# Mutating a minibinder against 5-carboxymethyl-2-hydroxymuconate isomerase

The starting design was a 71-residue minibinder that laid two helices and an N-terminal loop against 5-carboxymethyl-2-hydroxymuconate isomerase from Burkholderiales. All structures and binding effects here were computed with a model, not measured.

Target: MPHIVVEYTPNLGHLPFQDMLAAVTRRLAASPEIGDEADLKARVLRAEAFRVGLADEGRGFIHVTLRILAGRSPQAKKDLSQRVLAGMREHMPSLPAALTAYLSVEVVDMDRESYGKVRLG

Starting binder: MPFARNDREYFATIKRLRDAFYGEIRRYALAGDPEGFDRATDAYYAAAEQAIEDQEREDARLRREERRRNQ

Co-folded model of the target and the binder:
């Protein structure tokens, strides 16, 4: 039931996100921790307003949240995080020298007892 | 530059590799053979990595073909 949520600052809106999502989902689908590739659901969200520390310009970020059902070991979560990071970097172009960008990945447990899923088609 | 992505072969390859992998590690676990278990795990990771690389090459080929058709 993995949900991949990519949040990015508008100054990174030119990035090839469809290629990045394809790479991320391919690498996650190869993990033994992912039972069904069809459960992988990825999206990209643009931050309408943003700030990176105390800078007025020249900074941006991408933050990726991988939401998975609870119960996996720390080692399993680290492996999944590494796969997401690798997938995001695979198609990362060179950035302008004036732009500093940060890419981060976090793994967040979802509550098993309350999680619901239904196929609609 | 959008192109017509096609992951059908990647999906089929990964499914085949995972099915074989699960069968192998179950047999080694039942036999009490941790060395065989580790070899099967390493072999799966290497094969999965190759499948990813093969799909990236296919994506690149499809992207070049789409650019050619649009010139």
């Amino acid at each position: 039931m993995p949900h991949i949520v990519v949040e990015y600052t508008p100054n990174l809106g030119h990035l090839p996100f469809q290629d990045m999502l394809a790479a991320v989902t391919r690498r996650l689908a190869a993990s033994p921790e992912i039972g069904d590739e069809a459960d992988l659901k990825a999206r990209v969200l643009r931050a309408e307003a943003f700030r990176v520390g105390l800078a007025d310009e020249g900074r941006g970020f991408i933050h990726v949240t991988l939401r998975i059902l609870a119960g996996r070991s720390p080692q399993a979560k680290k492996d999944l995080s590494q796969r997401v990071l690798a997938g995001m970097r695979e198609h990362m172009p060179s950035l302008p020298a004036a732009l500093t960008a940060y890419l981060s990945v976090e793994v967040v447990d979802m509550d098993r007892e309350s999680y619901g899923k239904v196929r609609l088609g | 530059m959008p192109f017509a992505r096609n992951d059908r072969e990647y999906f089929a390859t990964i499914k085949r590799l995972r099915d074989a992998f699960y069968g192998e590690i179950r047999r080694y676990a039942l036999a009490g053979d941790p060395e065989g278990f580790d070899r099967a795990t390493d072999a799966y990771y290497a094969a999965a990595e190759q499948a990813i690389e093969d799909q990236e090459r296919e994506d690149a080929r499809l992207r070049r073909e789409e650019r050619r058709r649009n010139q």

Binder D7, E56 and D59 formed salt bridges with target R26, while binder Y10 and Q55 packed against it. Nearby, binder R5 and R63 paired with target D19, and binder E49 with target R27. Further along, binder R18, Y22 and Y44 hydrogen-bonded to the target backbone between A29 and I34, and binder F21 and Y45 rested on target P32.

Each mutant was built on, and compared with, the best design so far, called the template.

## R18K

In helix 1, binder R18 hydrogen-bonded to the backbone of target A29, S31 and I34. Predicted binding improved after R18K, which became the template.

K18 kept those bonds and added packing on target A30, while binder Y44 gained contact with target P32. Lysine's compact ammonium group may have fitted the carbonyls at the end of this target helix better than a broad guanidinium.

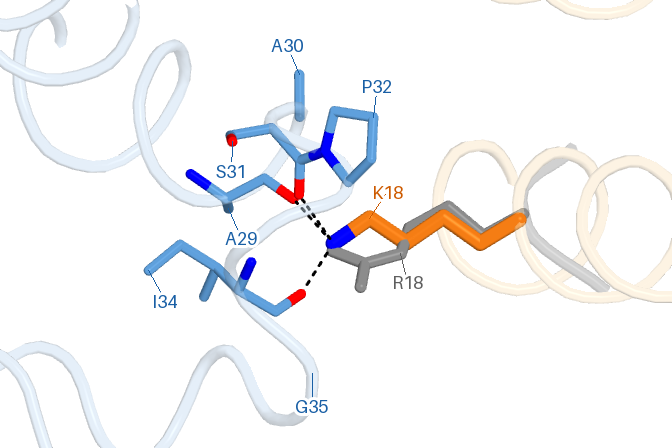
Binder R18K beside target A29, A30, S31, P32, I34 and G35, with the old side chain gray, the new one orange and target residues blue. Each close-up shows one of several predicted models, with close polar atoms joined by dashes; the description keeps to bonds found in a majority of the models.

## A48G/E49D

In helix 2, binder A48 grazed target A30, and binder E49 formed a salt bridge with target R27. The predicted consequence of A48G/E49D was greatly weakened binding, and the template stayed.

No reliable bound arrangement emerged. Glycine tends to destabilize helices and aspartate has less reach than glutamate, so either could have been responsible.

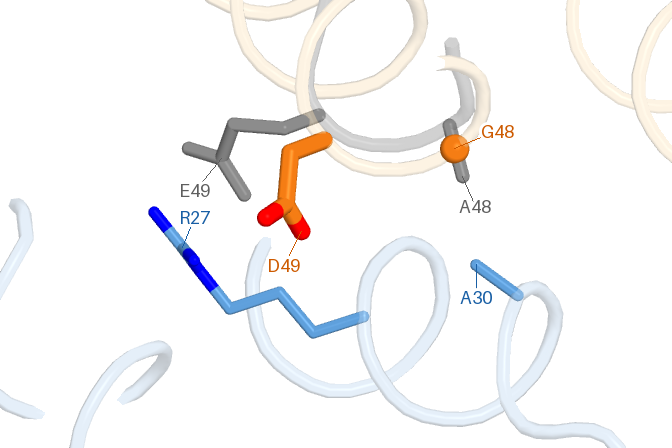
Binder A48G/E49D with target R27 and A30.

## Y10W

Binder Y10, in helix 1, lay against target R26 and hydrogen-bonded to its backbone. All told, the Y10W mutant was predicted to bind far more weakly, and it was dropped.

The binder could not be placed with confidence. Tryptophan lacks tyrosine's hydroxyl, and its larger ring may not have fitted.

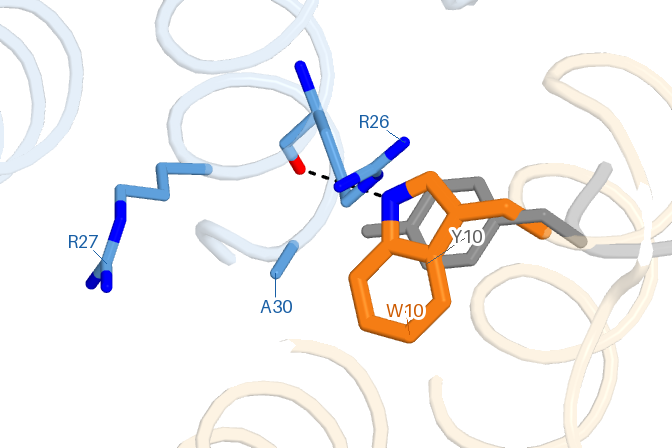
Binder Y10W with target R26, R27 and A30.

## E49Y

This mutation replaced binder E49, the salt-bridge partner of target R27, on its own. E49Y was expected to leave the binder much less able to bind, and it was not kept.

Y49 only brushed target D79, outside the original site. Removing the charge opposite target R27 while adding bulk may have upset the docking.

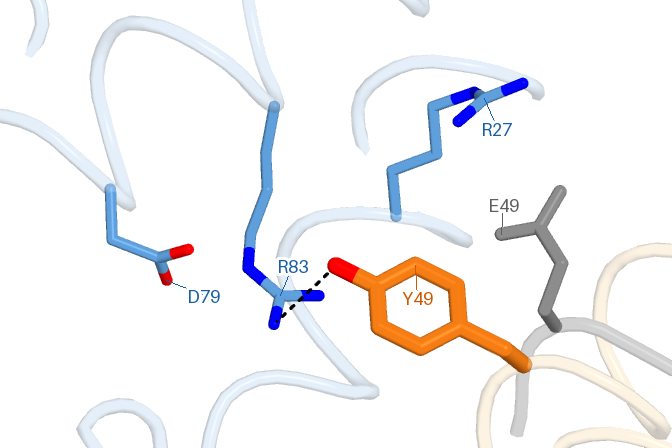
Binder E49Y with target R27, D79 and R83.

## A48L

Here leucine replaced binder A48, which had made only glancing contact with target A30. The predicted affinity of A48L came out far behind the template's, so alanine stayed.

There was no dependable model of the complex. Leucine probably needed more room than was available, so the light contact need not have meant an empty pocket.

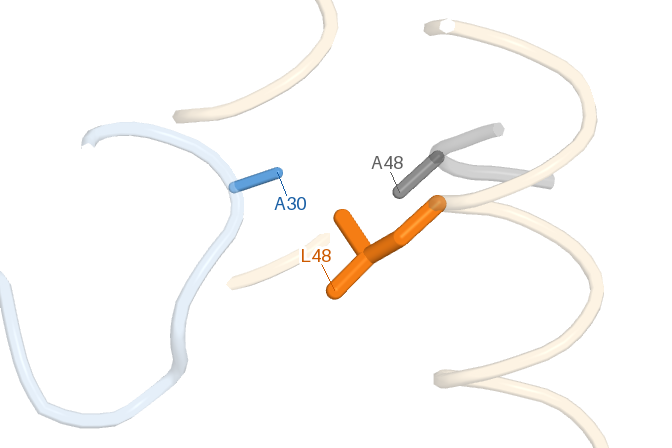
Binder A48L with target A30.

## R5E/G32N

In the N-terminal loop, binder R5 paired with target D19 and packed on target A22, though it sat near the like-charged target R26. Binder G32, in another loop, had no steady target contact. Predicted binding deteriorated sharply after R5E/G32N, and both mutations were discarded.

Neither new residue held on to the target, although binder F11 gained packing on target A29. Reversing the charge opposite target D19 was a plausible cause, but an effect of G32N on the binder's fold could not be excluded.

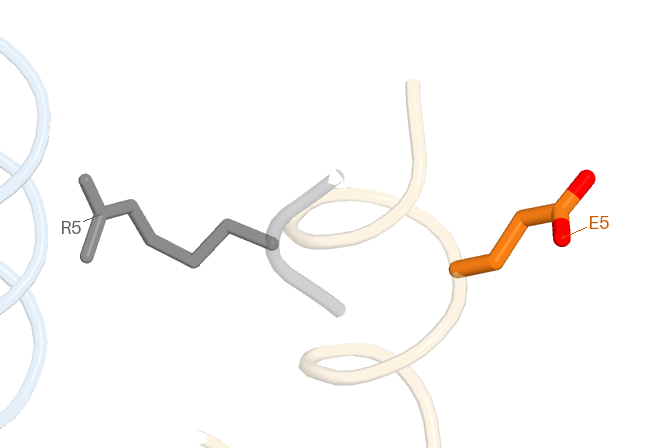
Binder R5E, with the old binder laid onto the new pose and no target residue near enough to draw.

## Y22F

Binder Y22, in helix 1, hydrogen-bonded to the backbone of target P32. The modelled consequence of Y22F was strengthened binding, making R18K/Y22F the template.

F22 packed on the proline instead, and binder R5 gained a hydrogen bond to the backbone of target Q18. Aromatic rings pack well against proline, and that contact apparently mattered more than the hydroxyl.

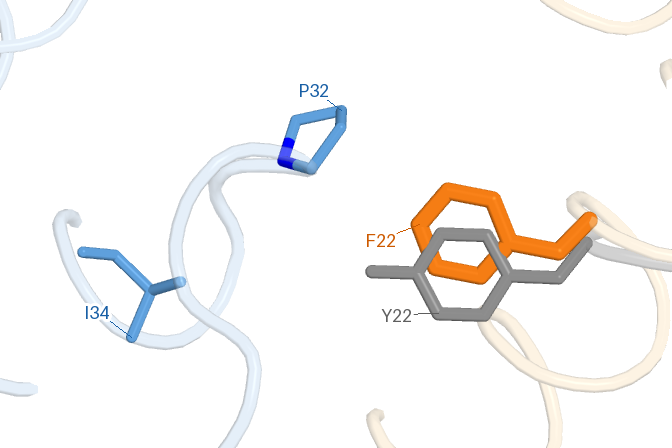
Binder Y22F with target P32 and I34.

## Q55F/D59E

Both helix 2 residues touched target R26, binder Q55 by packing and binder D59 through a salt bridge. All told, Q55F/D59E bound far more weakly in the predictions, and the template was unchanged.

F55 still packed on target R26, but E59 had no lasting contact, and binder R5 let go of target Q18, D19 and A22. This mutant alone could not apportion the loss.

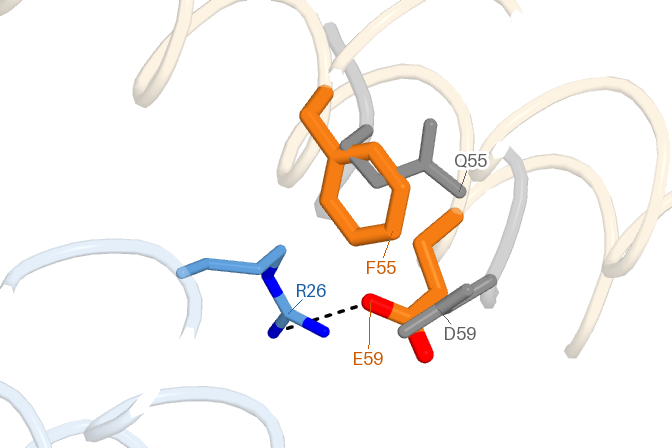
Binder Q55F/D59E with target R26.

## Q55F

Binder Q55, which lay against target R26, was next changed alone. Q55F was expected to leave the binder less able to bind, and it was set aside.

F55 kept that packing, binder I52 gained contact with target A30, and binder E56 paired with target R27. However, binder R5 again lost target Q18, D19 and A22. The rigid ring may have shifted the binder enough to loosen its loop.

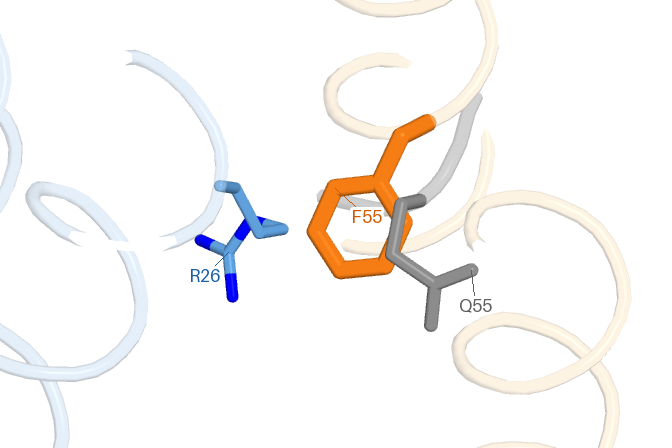
Binder Q55F with target R26.

## D7E

Binder D7 reached from the N-terminal loop to form a salt bridge with target R26. The computed affinity of D7E came out well behind the template's, and aspartate was retained.

E7 preserved the bridge, and new contacts joined binder F11 to target A29 and binder E56 to target R27. Yet binder R5 lost its hold on target Q18, D19 and A22, suggesting that the extra methylene displaced the loop.

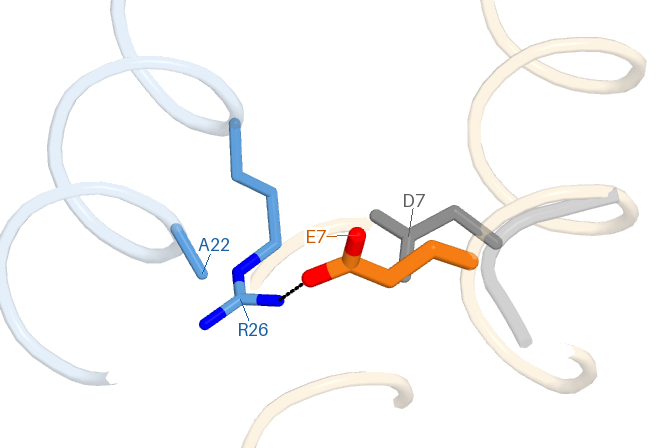
Binder D7E with target A22 and R26.

## D59E

Binder D59, another acidic partner of target R26, was lengthened on its own. Modelled binding deteriorated after D59E, so the template stood.

E59 kept the bridge but came near the negative target D19, which probably repelled it. Binder D7 gained packing on target R26, while hydrogen bonds from binder R5 to target Q18 and binder E56 to target H91 disappeared. Neither Q55F nor D59E alone was as costly as the pair.

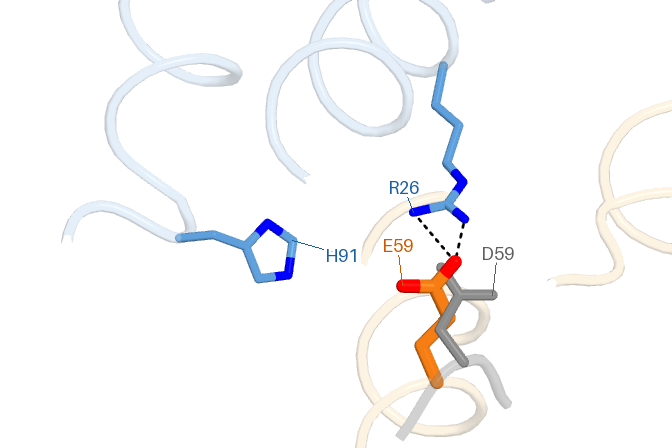
Binder D59E with target R26 and H91.

## D38Q/Y45Q

In helix 2, binder D38 made no consistent target contact, and binder Y45 packed on target P32. The predicted consequence of D38Q/Y45Q was strengthened binding, and both mutations joined the template.

Neither glutamine touched the target steadily, so the contacts did not explain the gain, and neither mutation could be credited alone. Binder F21, F22 and Y44 still covered target P32, perhaps making another ring unnecessary.

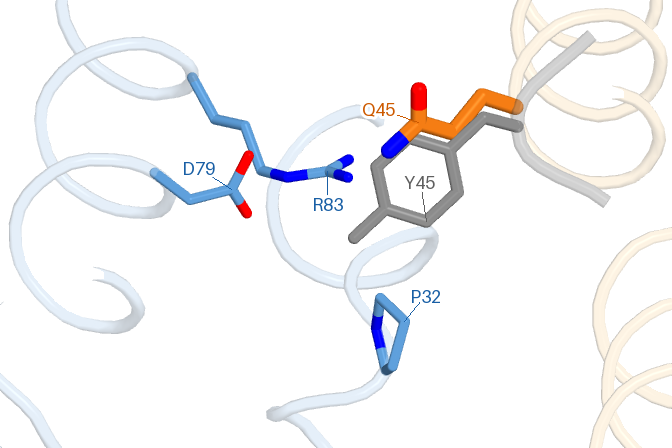
Binder Y45Q with target P32, D79 and R83.

## D59E on the updated template

With D38Q/Y45Q in place, binder D59 still paired with target R26. All told, the D59E mutant was predicted to bind more weakly, and it was not carried forward.

E59 both bridged to and packed on target R26, but again approached target D19. Binder R5 lost its bond to target Q18 and its packing on target D19. As before, the longer acid seemed to put charge in an unfavorable spot.

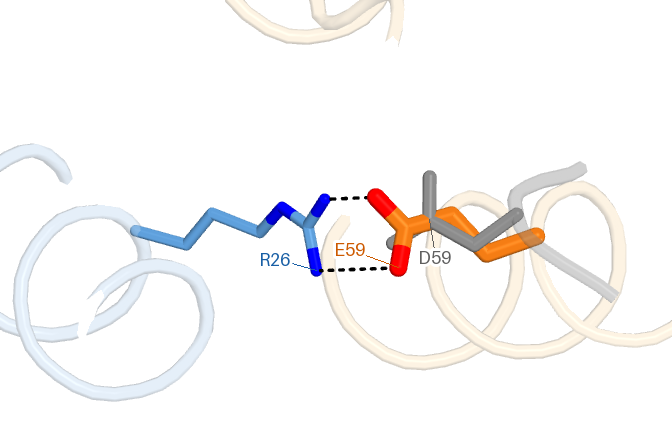
Binder D59E with target R26.

## Q55F on the updated template

Binder Q55 also still rested against target R26. Q55F was expected to leave this binder less able to bind, and glutamine stayed.

F55 maintained the contact, and binder F22, Y44 and Q45 gained packing on target G35, A30 and P32, respectively. These gains apparently did not offset binder R5 losing target Q18 and D19.

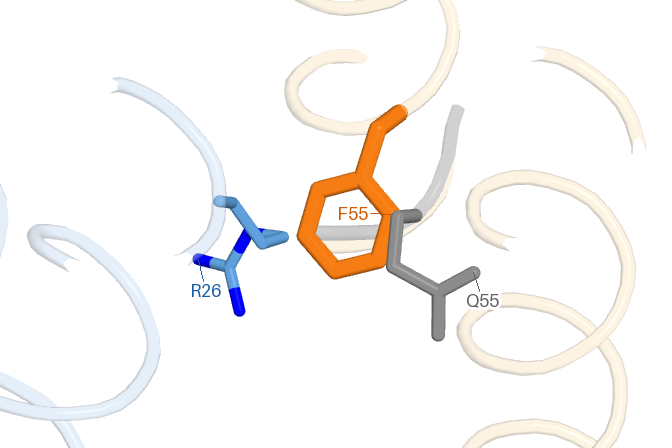
Binder Q55F with target R26.

## E56K

Binder E56, in helix 2, formed a salt bridge with target R26 and a hydrogen bond with target H91, and packed on the like-charged target E90. The predicted affinity of E56K came out far behind the template's, and the mutation was rejected.

K56 still touched target E90, but lost both polar interactions and sat near the positive target R27. Binder I52 gained packing on target A30 and binder Q55 a hydrogen bond to target R26, while binder R5 released target Q18 and D19. The two target arginines probably mattered more here than the neighboring acid.

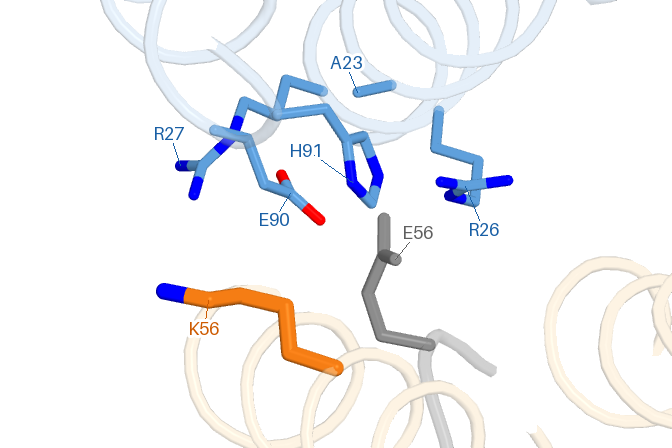
Binder E56K with target A23, R26, R27, E90 and H91.

## D7E on the updated template

Binder D7 still linked the loop to target R26 through a salt bridge. Predicted binding deteriorated markedly after D7E, leaving the template unchanged.

E7 kept the bridge and binder E56 gained one with target R27, but binder R5 again lost target Q18 and D19. The loop appeared to need aspartate's shorter reach on both templates.

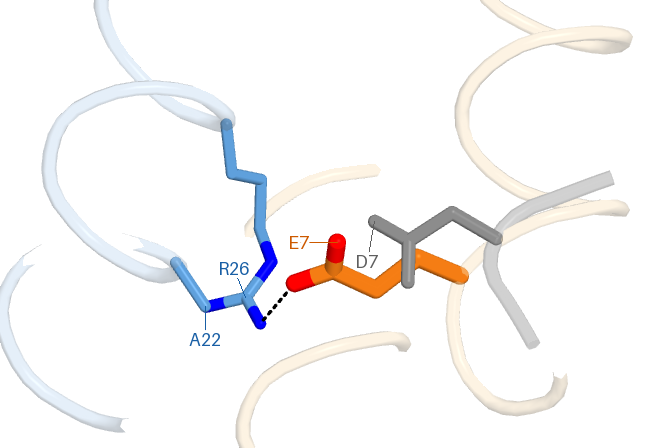
Binder D7E with target A22 and R26.

## What the predictions favor

The best design was R18K/Y22F/D38Q/Y45Q. It was predicted to bind far better than the start, with a confidently modelled interface.

Final binder: MPFARNDREYFATIKRLKDAFFGEIRRYALAGDPEGFQRATDAYQAAAEQAIEDQEREDARLRREERRRNQ

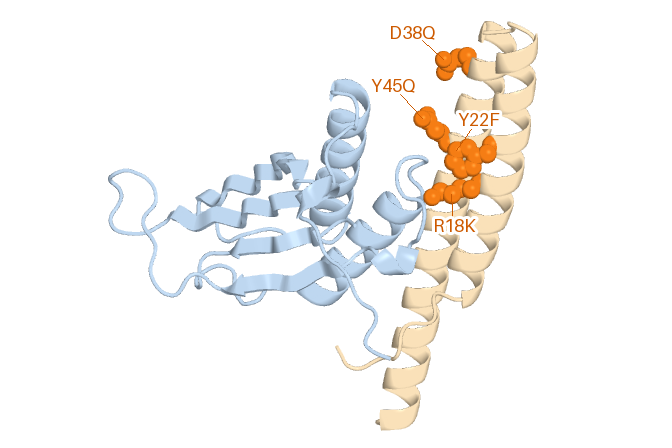
The final complex, with the target pale blue, the binder pale orange and side chains that differ from the start as orange spheres.

Around target R26 and R27, the predictions favored acids of particular lengths: aspartate at binder positions 7 and 59, and glutamate at 49 and 56. Tyrosine at binder position 10 and glutamine at 55 suited this patch better than the bulkier residues tried. Binder R5, opposite target D19, was worth watching, since many weaker mutants loosened its contacts even when their own survived.

Along target A29 to I34, the predictions favored lysine at binder position 18 to meet the backbone carbonyls, phenylalanine at 22 against target P32, and a small alanine at 48. Glutamines at binder positions 38 and 45 were favored as a pair, for unclear reasons. The changes to avoid were lengthening the aspartates, removing or reversing paired charges, and adding bulk beside target R26 or A30.